A phenylalanine on a helix, beside an open strand edge, is the landmark of this site on the FeoA domain protein from Eubacteriales. We follow a 94-residue minibinder against it. Nothing here is measured: structures and outcomes alike come from computation.

Target sequence: MTSEQAVSSKFQRERNPMVSAPQIPLAMVSGGETVKVLSIRGKDEVQRFLRNLGFIEGAEVTVISELGGNVIVSVKGTRVAVSKSMAARVVTG

Starting binder: MSLKEAYEKIIEIAKEIYEEAKKLKEGEEKKFEASFKLDNGKILKFKATMYGEDGNKLELEIISPDGKKAKLLYSAKDSEDDFIKLLKELLKQL

The two are predicted to dock like this:
Amino acid sequence: MTSEQAVSSKFQRERNPMVSAPQIPLAMVSGGETVKVLSIRGKDEVQRFLRNLGFIEGAEVTVISELGGNVIVSVKGTRVAVSKSMAARVVTG
Amino acid sequence: MSLKEAYEKIIEIAKEIYEEAKKLKEGEEKKFEASFKLDNGKILKFKATMYGEDGNKLELEIISPDGKKAKLLYSAKDSEDDFIKLLKELLKQL
Repeated sequence: MTSEQAVSSKFQRERNPMVSAPQIPLAMVSGGETVKVLSIRGKDEVQRFLRNLGFIEGAEVTVISELGGNVIVSVKGTRVAVSKSMAARVVTG
Repeated sequence: MSLKEAYEKIIEIAKEIYEEAKKLKEGEEKKFEASFKLDNGKILKFKATMYGEDGNKLELEIISPDGKKAKLLYSAKDSEDDFIKLLKELLKQL
């Protein structure tokens, strides 16, 4: 049967079905993408700073520029630049 | 002054703010404000707050002459070169 000659048609390319948005830190989001804030890591002053800038759960964030993990985003209509160490704390989807 | 000259002054001041933020002790806070009157009579505003907590943070706010706001949140534990590059890019977007 020819199906066995076709067995080498193994693939590995998954374009993840749209089951759910991938969760990545804001520091890894590409320029031009819009994501939602899912959570903020940490329980210290950094979390309060980020929330005060508009990084709250469900907020839409558009990455305008990326500079080695540092980002400039638009959130709540304001341009906000965030260091890579702080952007890494913002989990997005 | 021109907008470009005001941005250049902001960058020079930001370098000093970064160094001041690095020196703050836990619990200390320091603020700086400046206004720049441009040749067209409009005002560019610049504010900075430095915190001595959790790795020495700094926050900048720039209000452009047309009212646009931009903010920058940074840790003085991170690279100063990256801080200045990030600020320059933010100013270009205003």

The phenylalanine is the target's F49, which forms a nonpolar patch with L50, L53 and M86. The binder's fourth strand pairs with the target's backbone at R79, A81 and S83, while its second helix lies over the target's S65, L67, N70 and I72. Each round makes one or two swaps in the best binder so far, which we call the template.

## Round 1: L86I and E89N

L86I with E89N leaves the binder's predicted hold looser than the template's. Both sit on the second helix. Isoleucine keeps leucine's contacts with target N70, I72 and A81 and adds V71. Asparagine gives up target L67 and hydrogen-bonds to S65, which loses its bond to binder Q93. We cannot assign the loss to either swap alone.

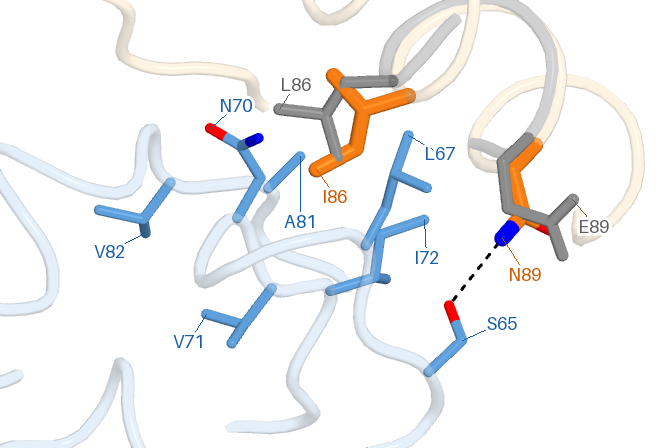
L86I and E89N near target S65, L67, N70 and I72, with old side chains gray, new ones orange and target residues blue. The close-ups each come from a single predicted structure, whose polar contacts are dashed; the text follows the consensus of the predictions, so the two can differ.

## Round 2: D82L and E89Q

Computed against the template, D82L with E89Q is strongly negative for binding. In the template, binder D82 grazes target N70, and E89 rests against target L67 and I72. The variant, with two fewer charges on its helix, cannot be placed reliably, so we have no new contacts to interpret.

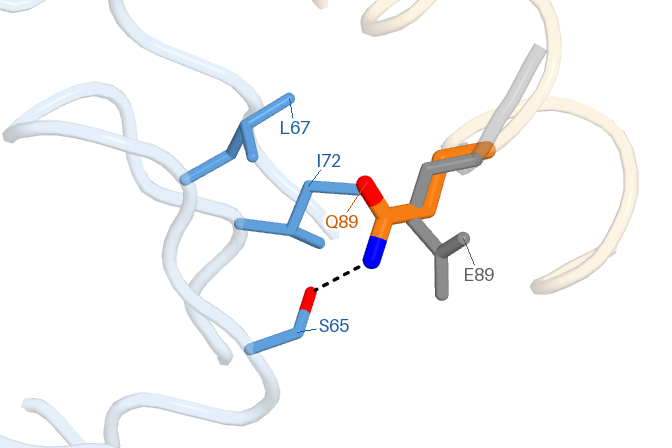
E89Q with target S65, L67 and I72.

## Round 3: K69R and L72I

By the model's reckoning, the K69R and L72I variant is a weaker binder than the template. On the fourth strand, position 69 still only brushes target T78 and R79, and position 72 still meets target A81. Both swaps are conservative, and the contacts do not explain the loss.

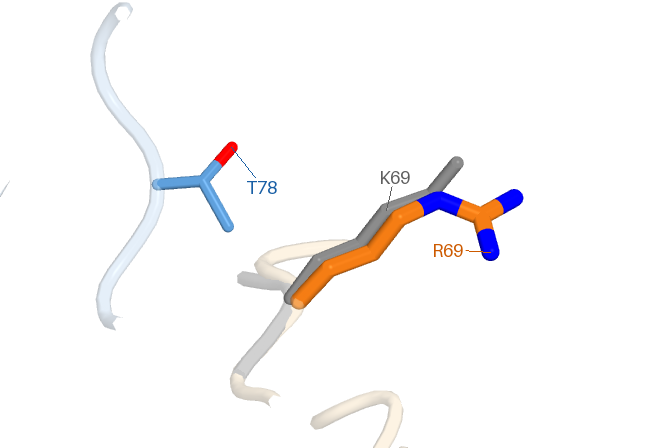
K69R beside target T78.

## Round 4: D78T and D82S

Let's talk about D78T with D82S. The pair is predicted to hurt binding. Binder D78, in a loop, hydrogen-bonds to target S85, whereas threonine finds no lasting partner. The new serine on the helix bonds to target N70, but binder E89 loses target L67 and binder Q93 loses its bond to target R79. The added bond apparently does not repay these losses.

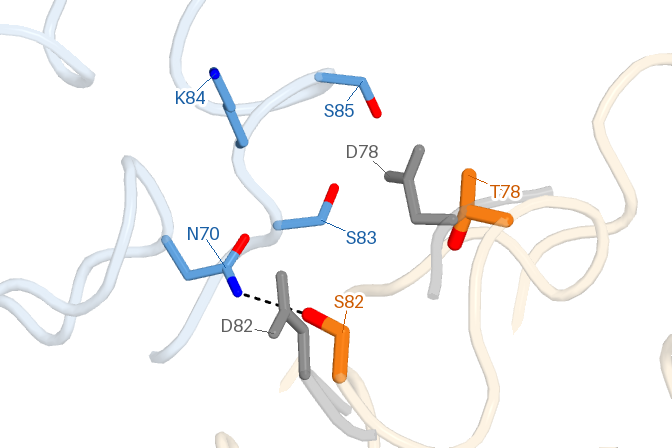
D78T and D82S near target N70, S83 and S85.

## Round 5: Q93E

As a result of Q93E, predicted affinity is neither clearly gained nor lost. Near the end of the second helix, glutamine hydrogen-bonds to target S65 and R79 and touches I72. Glutamate forms a salt bridge with R79 but lets go of S65 and I72. This looks like an even trade, and the template keeps Q93.

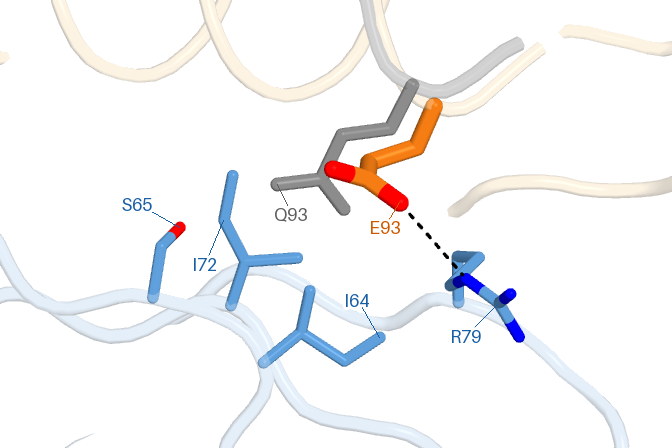
Q93E with target S65, I72 and R79.

## Round 6: S75P

After S75P, modelled binding improves. Serine, on the fourth strand, only skims target S83, S85 and M86, while proline settles against S83 and M86. Its nonpolar ring plausibly suits the methionine better than a hydroxyl does, and it may also steady the backbone. S75P is carried into the template.

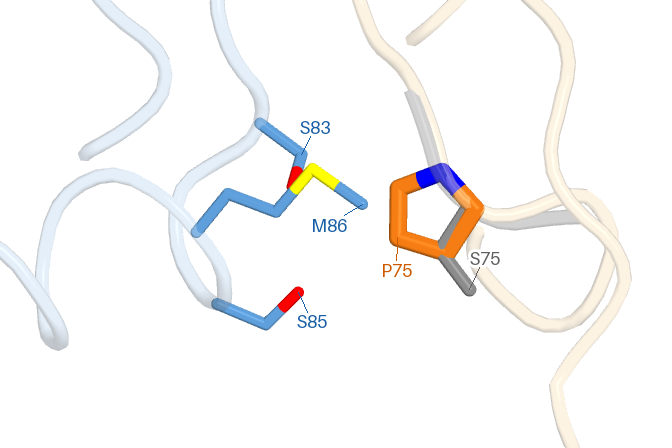
S75P beside target S83, S85 and M86.

## Round 7: K71V

K71V leaves the predicted grip looser than the template's. Like lysine, valine lies against target L53 and keeps the fourth strand's backbone bonds to target R79 and A81. The contacts offer no explanation, though we do see that a residue that generally favors strands need not help in a particular one.

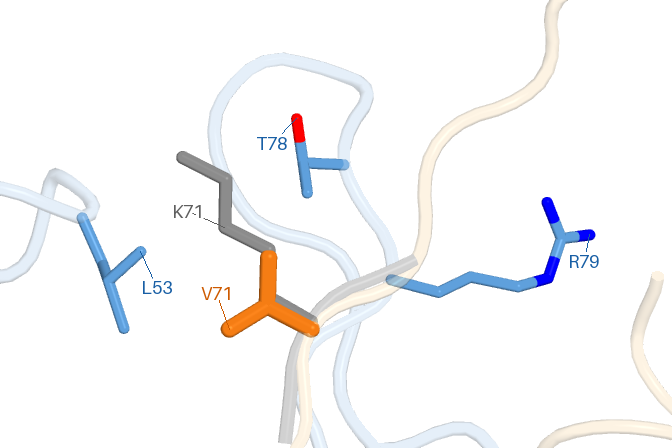
K71V with target L53, T78 and R79.

## Round 8: L73M and L86V

For L73M with L86V, the computed outcome is strongly negative. Methionine still reaches target F49, L53 and M86, but the strand's backbone bond to target S83 disappears. On the helix, the smaller valine keeps target N70 and loses I72 and A81. Strand pairing and helix packing both suffer, and either could account for the drop.

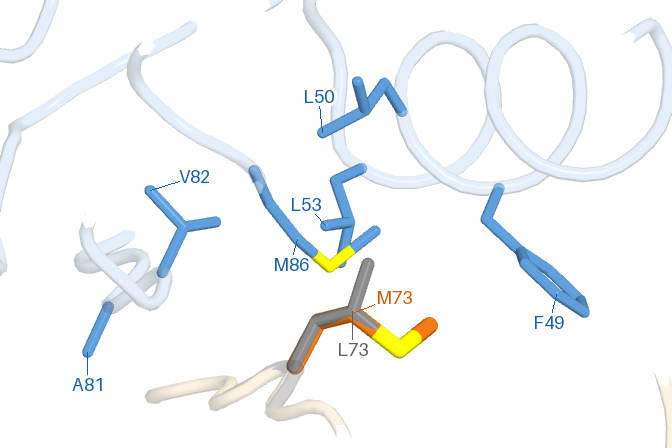
L73M among target F49, L50, L53 and M86.

## Round 9: L58E and L86A

The model rates the L58E and L86A variant a far weaker binder than the template, and finds no dependable arrangement for the complex. Binder L58, on the third strand, has no regular target contact, so a charge there might disturb the binder's own fold. Alanine removes most of a side chain that meets target N70, I72 and A81. This round cannot separate the two effects.

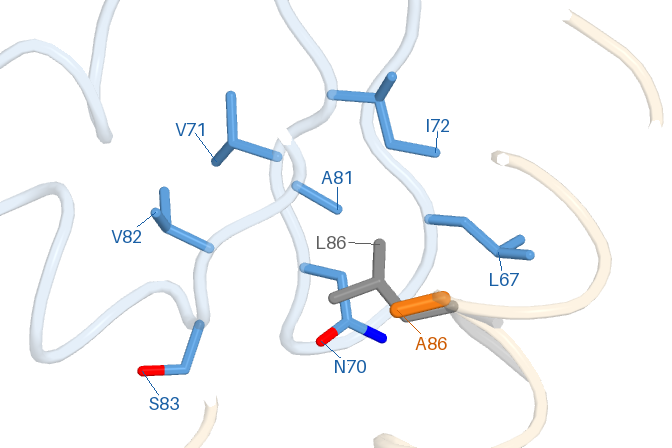
L86A with target N70, I72 and A81.

## Round 10: L86A

Now take L86A alone. It is predicted to hurt binding badly, and again the binder's placement is uncertain. Shortening this leucine is therefore enough for a large loss, without L58E. We infer that its nonpolar bulk anchors the helix against target N70, I72 and A81.

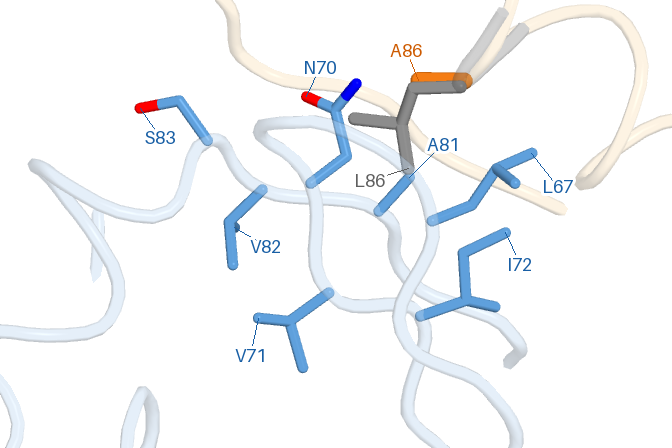
L86A near target N70, V71, I72 and A81.

## Round 11: E59K and E89P

With E59K and E89P, much predicted affinity is lost. On the third strand, position 59 loses its faint contact with target F49 and still just reaches L53. Proline at 89 keeps target I72 but loses L67. Proline lacks the backbone hydrogen a helix uses for bonding, so distortion is plausible, although the lysine may contribute too.

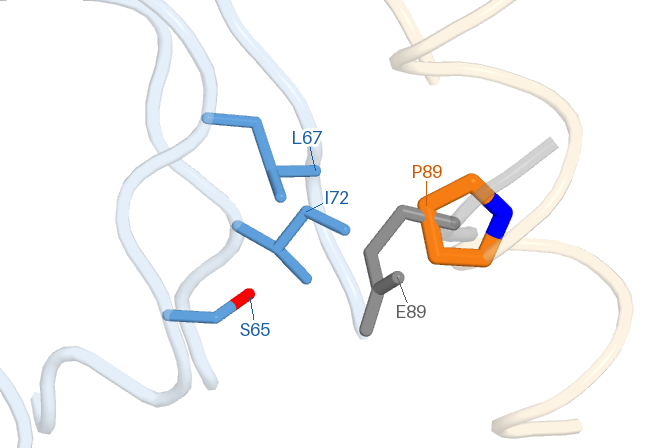
E89P beside target S65, L67 and I72.

## Round 12: D78N

After D78N, modelled binding deteriorates sharply. Asparagine is about the size of aspartate but uncharged. The loop's hydrogen bond to target S85 goes, leaving a glancing contact with S83, and binder P75 comes off target M86. A carboxylate is the stronger hydrogen-bond acceptor, which suggests that charge matters here and fits the threonine in round 4.

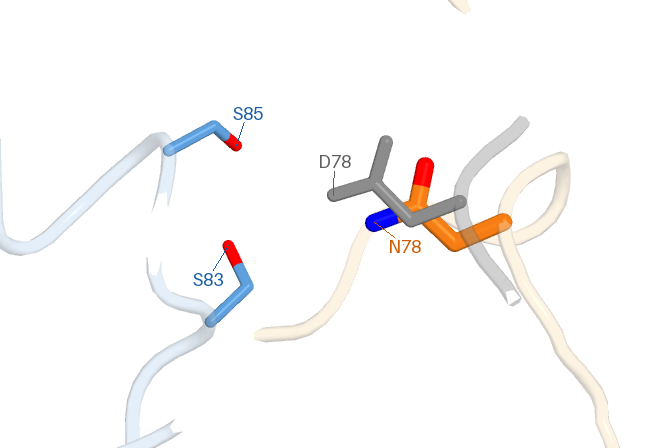
D78N with target S83 and S85.

## Round 13: E59L and P75W

E59L with P75W loosens the expected hold relative to the template. Leucine at 59 only grazes target L53 and misses F49. Tryptophan keeps target M86 and exchanges S83 for V46. The large ring may be a poor substitute for compact, rigid proline, but the swaps are not tested apart.

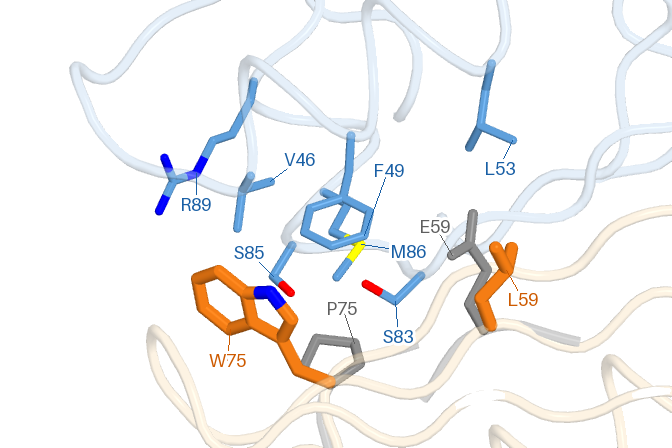
P75W and E59L near target V46, F49, L53 and M86.

## Round 14: E59I and D78E

Computed against the template, E59I with D78E is positive for binding. Isoleucine sits against target F49, which the old glutamate hardly reached, giving the aromatic ring a nonpolar neighbor. Glutamate at 78 preserves both the charge and the bond to target S85, and binder L90 gains contact with target R79. Neither swap can take sole credit, and both enter the template.

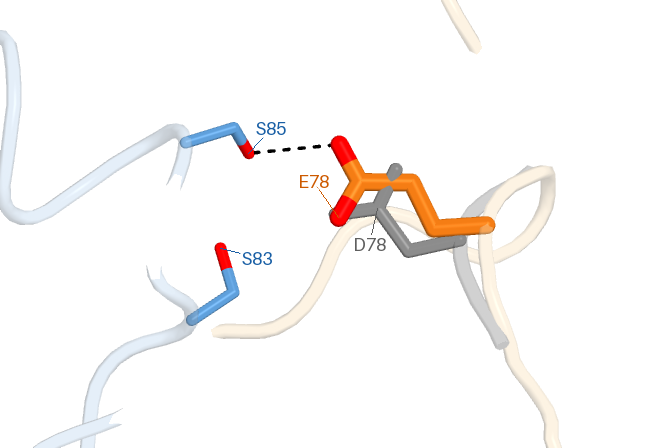
D78E beside target S83 and S85.

## Round 15: E78S and E89M

Consider E78S with E89M. Together they hurt predicted binding. Serine loses the loop's bond to target S85, while methionine covers target L67 and I72 as glutamate did. Binder Q93 also loses its hydrogen bonds, though the strands pick up contacts elsewhere. The result fits a preference for an acid at 78 without isolating it.

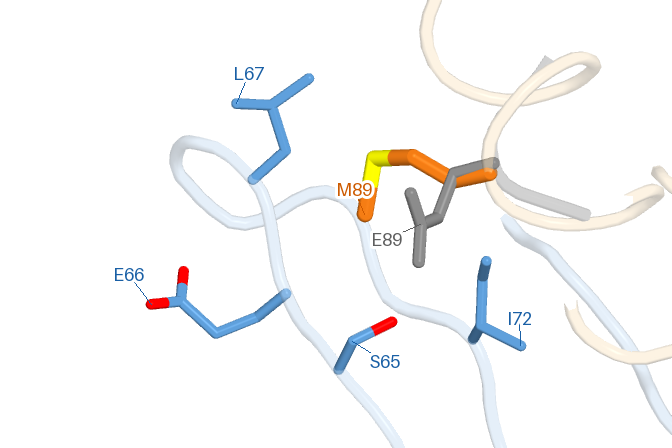
E89M with target S65, L67 and I72.

## Round 16: L90Y

As a result of L90Y, computed affinity falls steeply. Leucine on the second helix lies against target I72, R79 and A81. Tyrosine keeps these, adds V80 and bonds to the backbone of R79, while binder Q93 loses its own bond to that arginine. The contacts do not readily explain so large a loss, but the ring may crowd the space between helix and target.

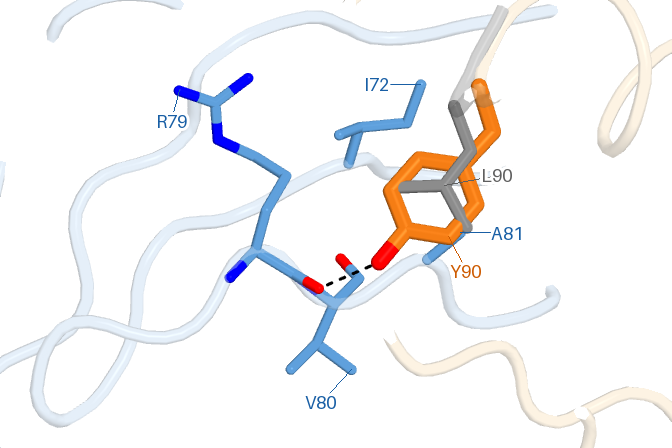
L90Y among target I72, R79, V80 and A81.

## Round 17: L86K

After L86K, predicted binding deteriorates greatly, and no trustworthy complex emerges. Lysine would bring a charge to where leucine meets target N70 and the nonpolar I72 and A81. Burying that charge is probably costly. Read alongside alanine, this suggests the position needs both bulk and nonpolar character.

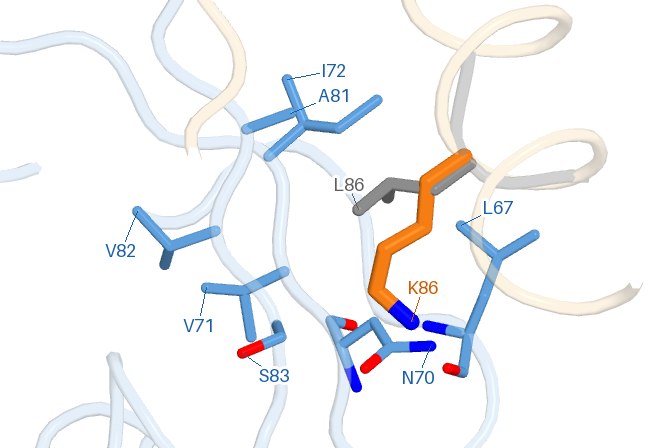
L86K, laid onto the earlier design's pose, with target N70, I72 and A81.

## Round 18: Y51A

By the model's reckoning, the Y51A variant binds about as well as the template. On the second strand, alanine still touches target F49, so the tyrosine ring seems to add little. With no clear gain, the template keeps Y51.

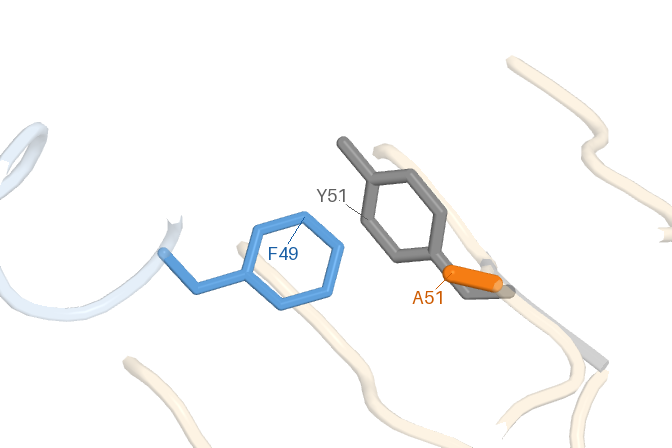
Y51A beside target F49.

## What the target wants

The best design is the template from round 14, carrying E59I, S75P and D78E. It is predicted to bind far better than the starting binder, with a confidently modelled interface.

Final binder: MSLKEAYEKIIEIAKEIYEEAKKLKEGEEKKFEASFKLDNGKILKFKATMYGEDGNKLILEIISPDGKKAKLLYPAKESEDDFIKLLKELLKQL

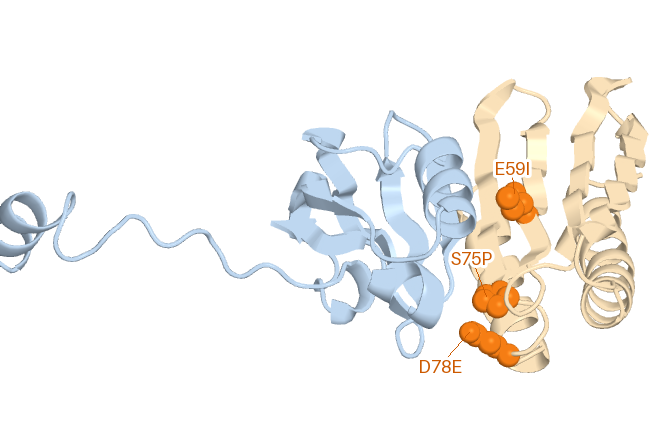
The whole final complex, with the target pale blue, the binder pale orange and side chains that differ from the start as orange spheres.

The predictions favor a binder strand paired with the target's backbone at R79, A81 and S83, retaining binder K71, L72 and L73, with L73 facing the nonpolar patch. Around that patch they favor proline at 75 against target M86 and isoleucine at 59 against target F49, although the isoleucine's benefit is seen only together with D78E. Binder position 51 accepts tyrosine or alanine.

In the loop, they favor aspartate or glutamate at 78, bonded to target S85. On the helix, they favor leucines at 86 and 90 over target I72 and A81, and glutamine or glutamate at 93 facing target R79. Glutamate remains the choice at 89, though its replacements are only ever tested alongside other swaps.

The clearest things to avoid, by these predictions, are a small or charged side chain at 86, a bulky aromatic at 90 and loss of the acid at 78. Even swaps that preserve or add contacts can lower predicted binding, as K71V and L90Y show.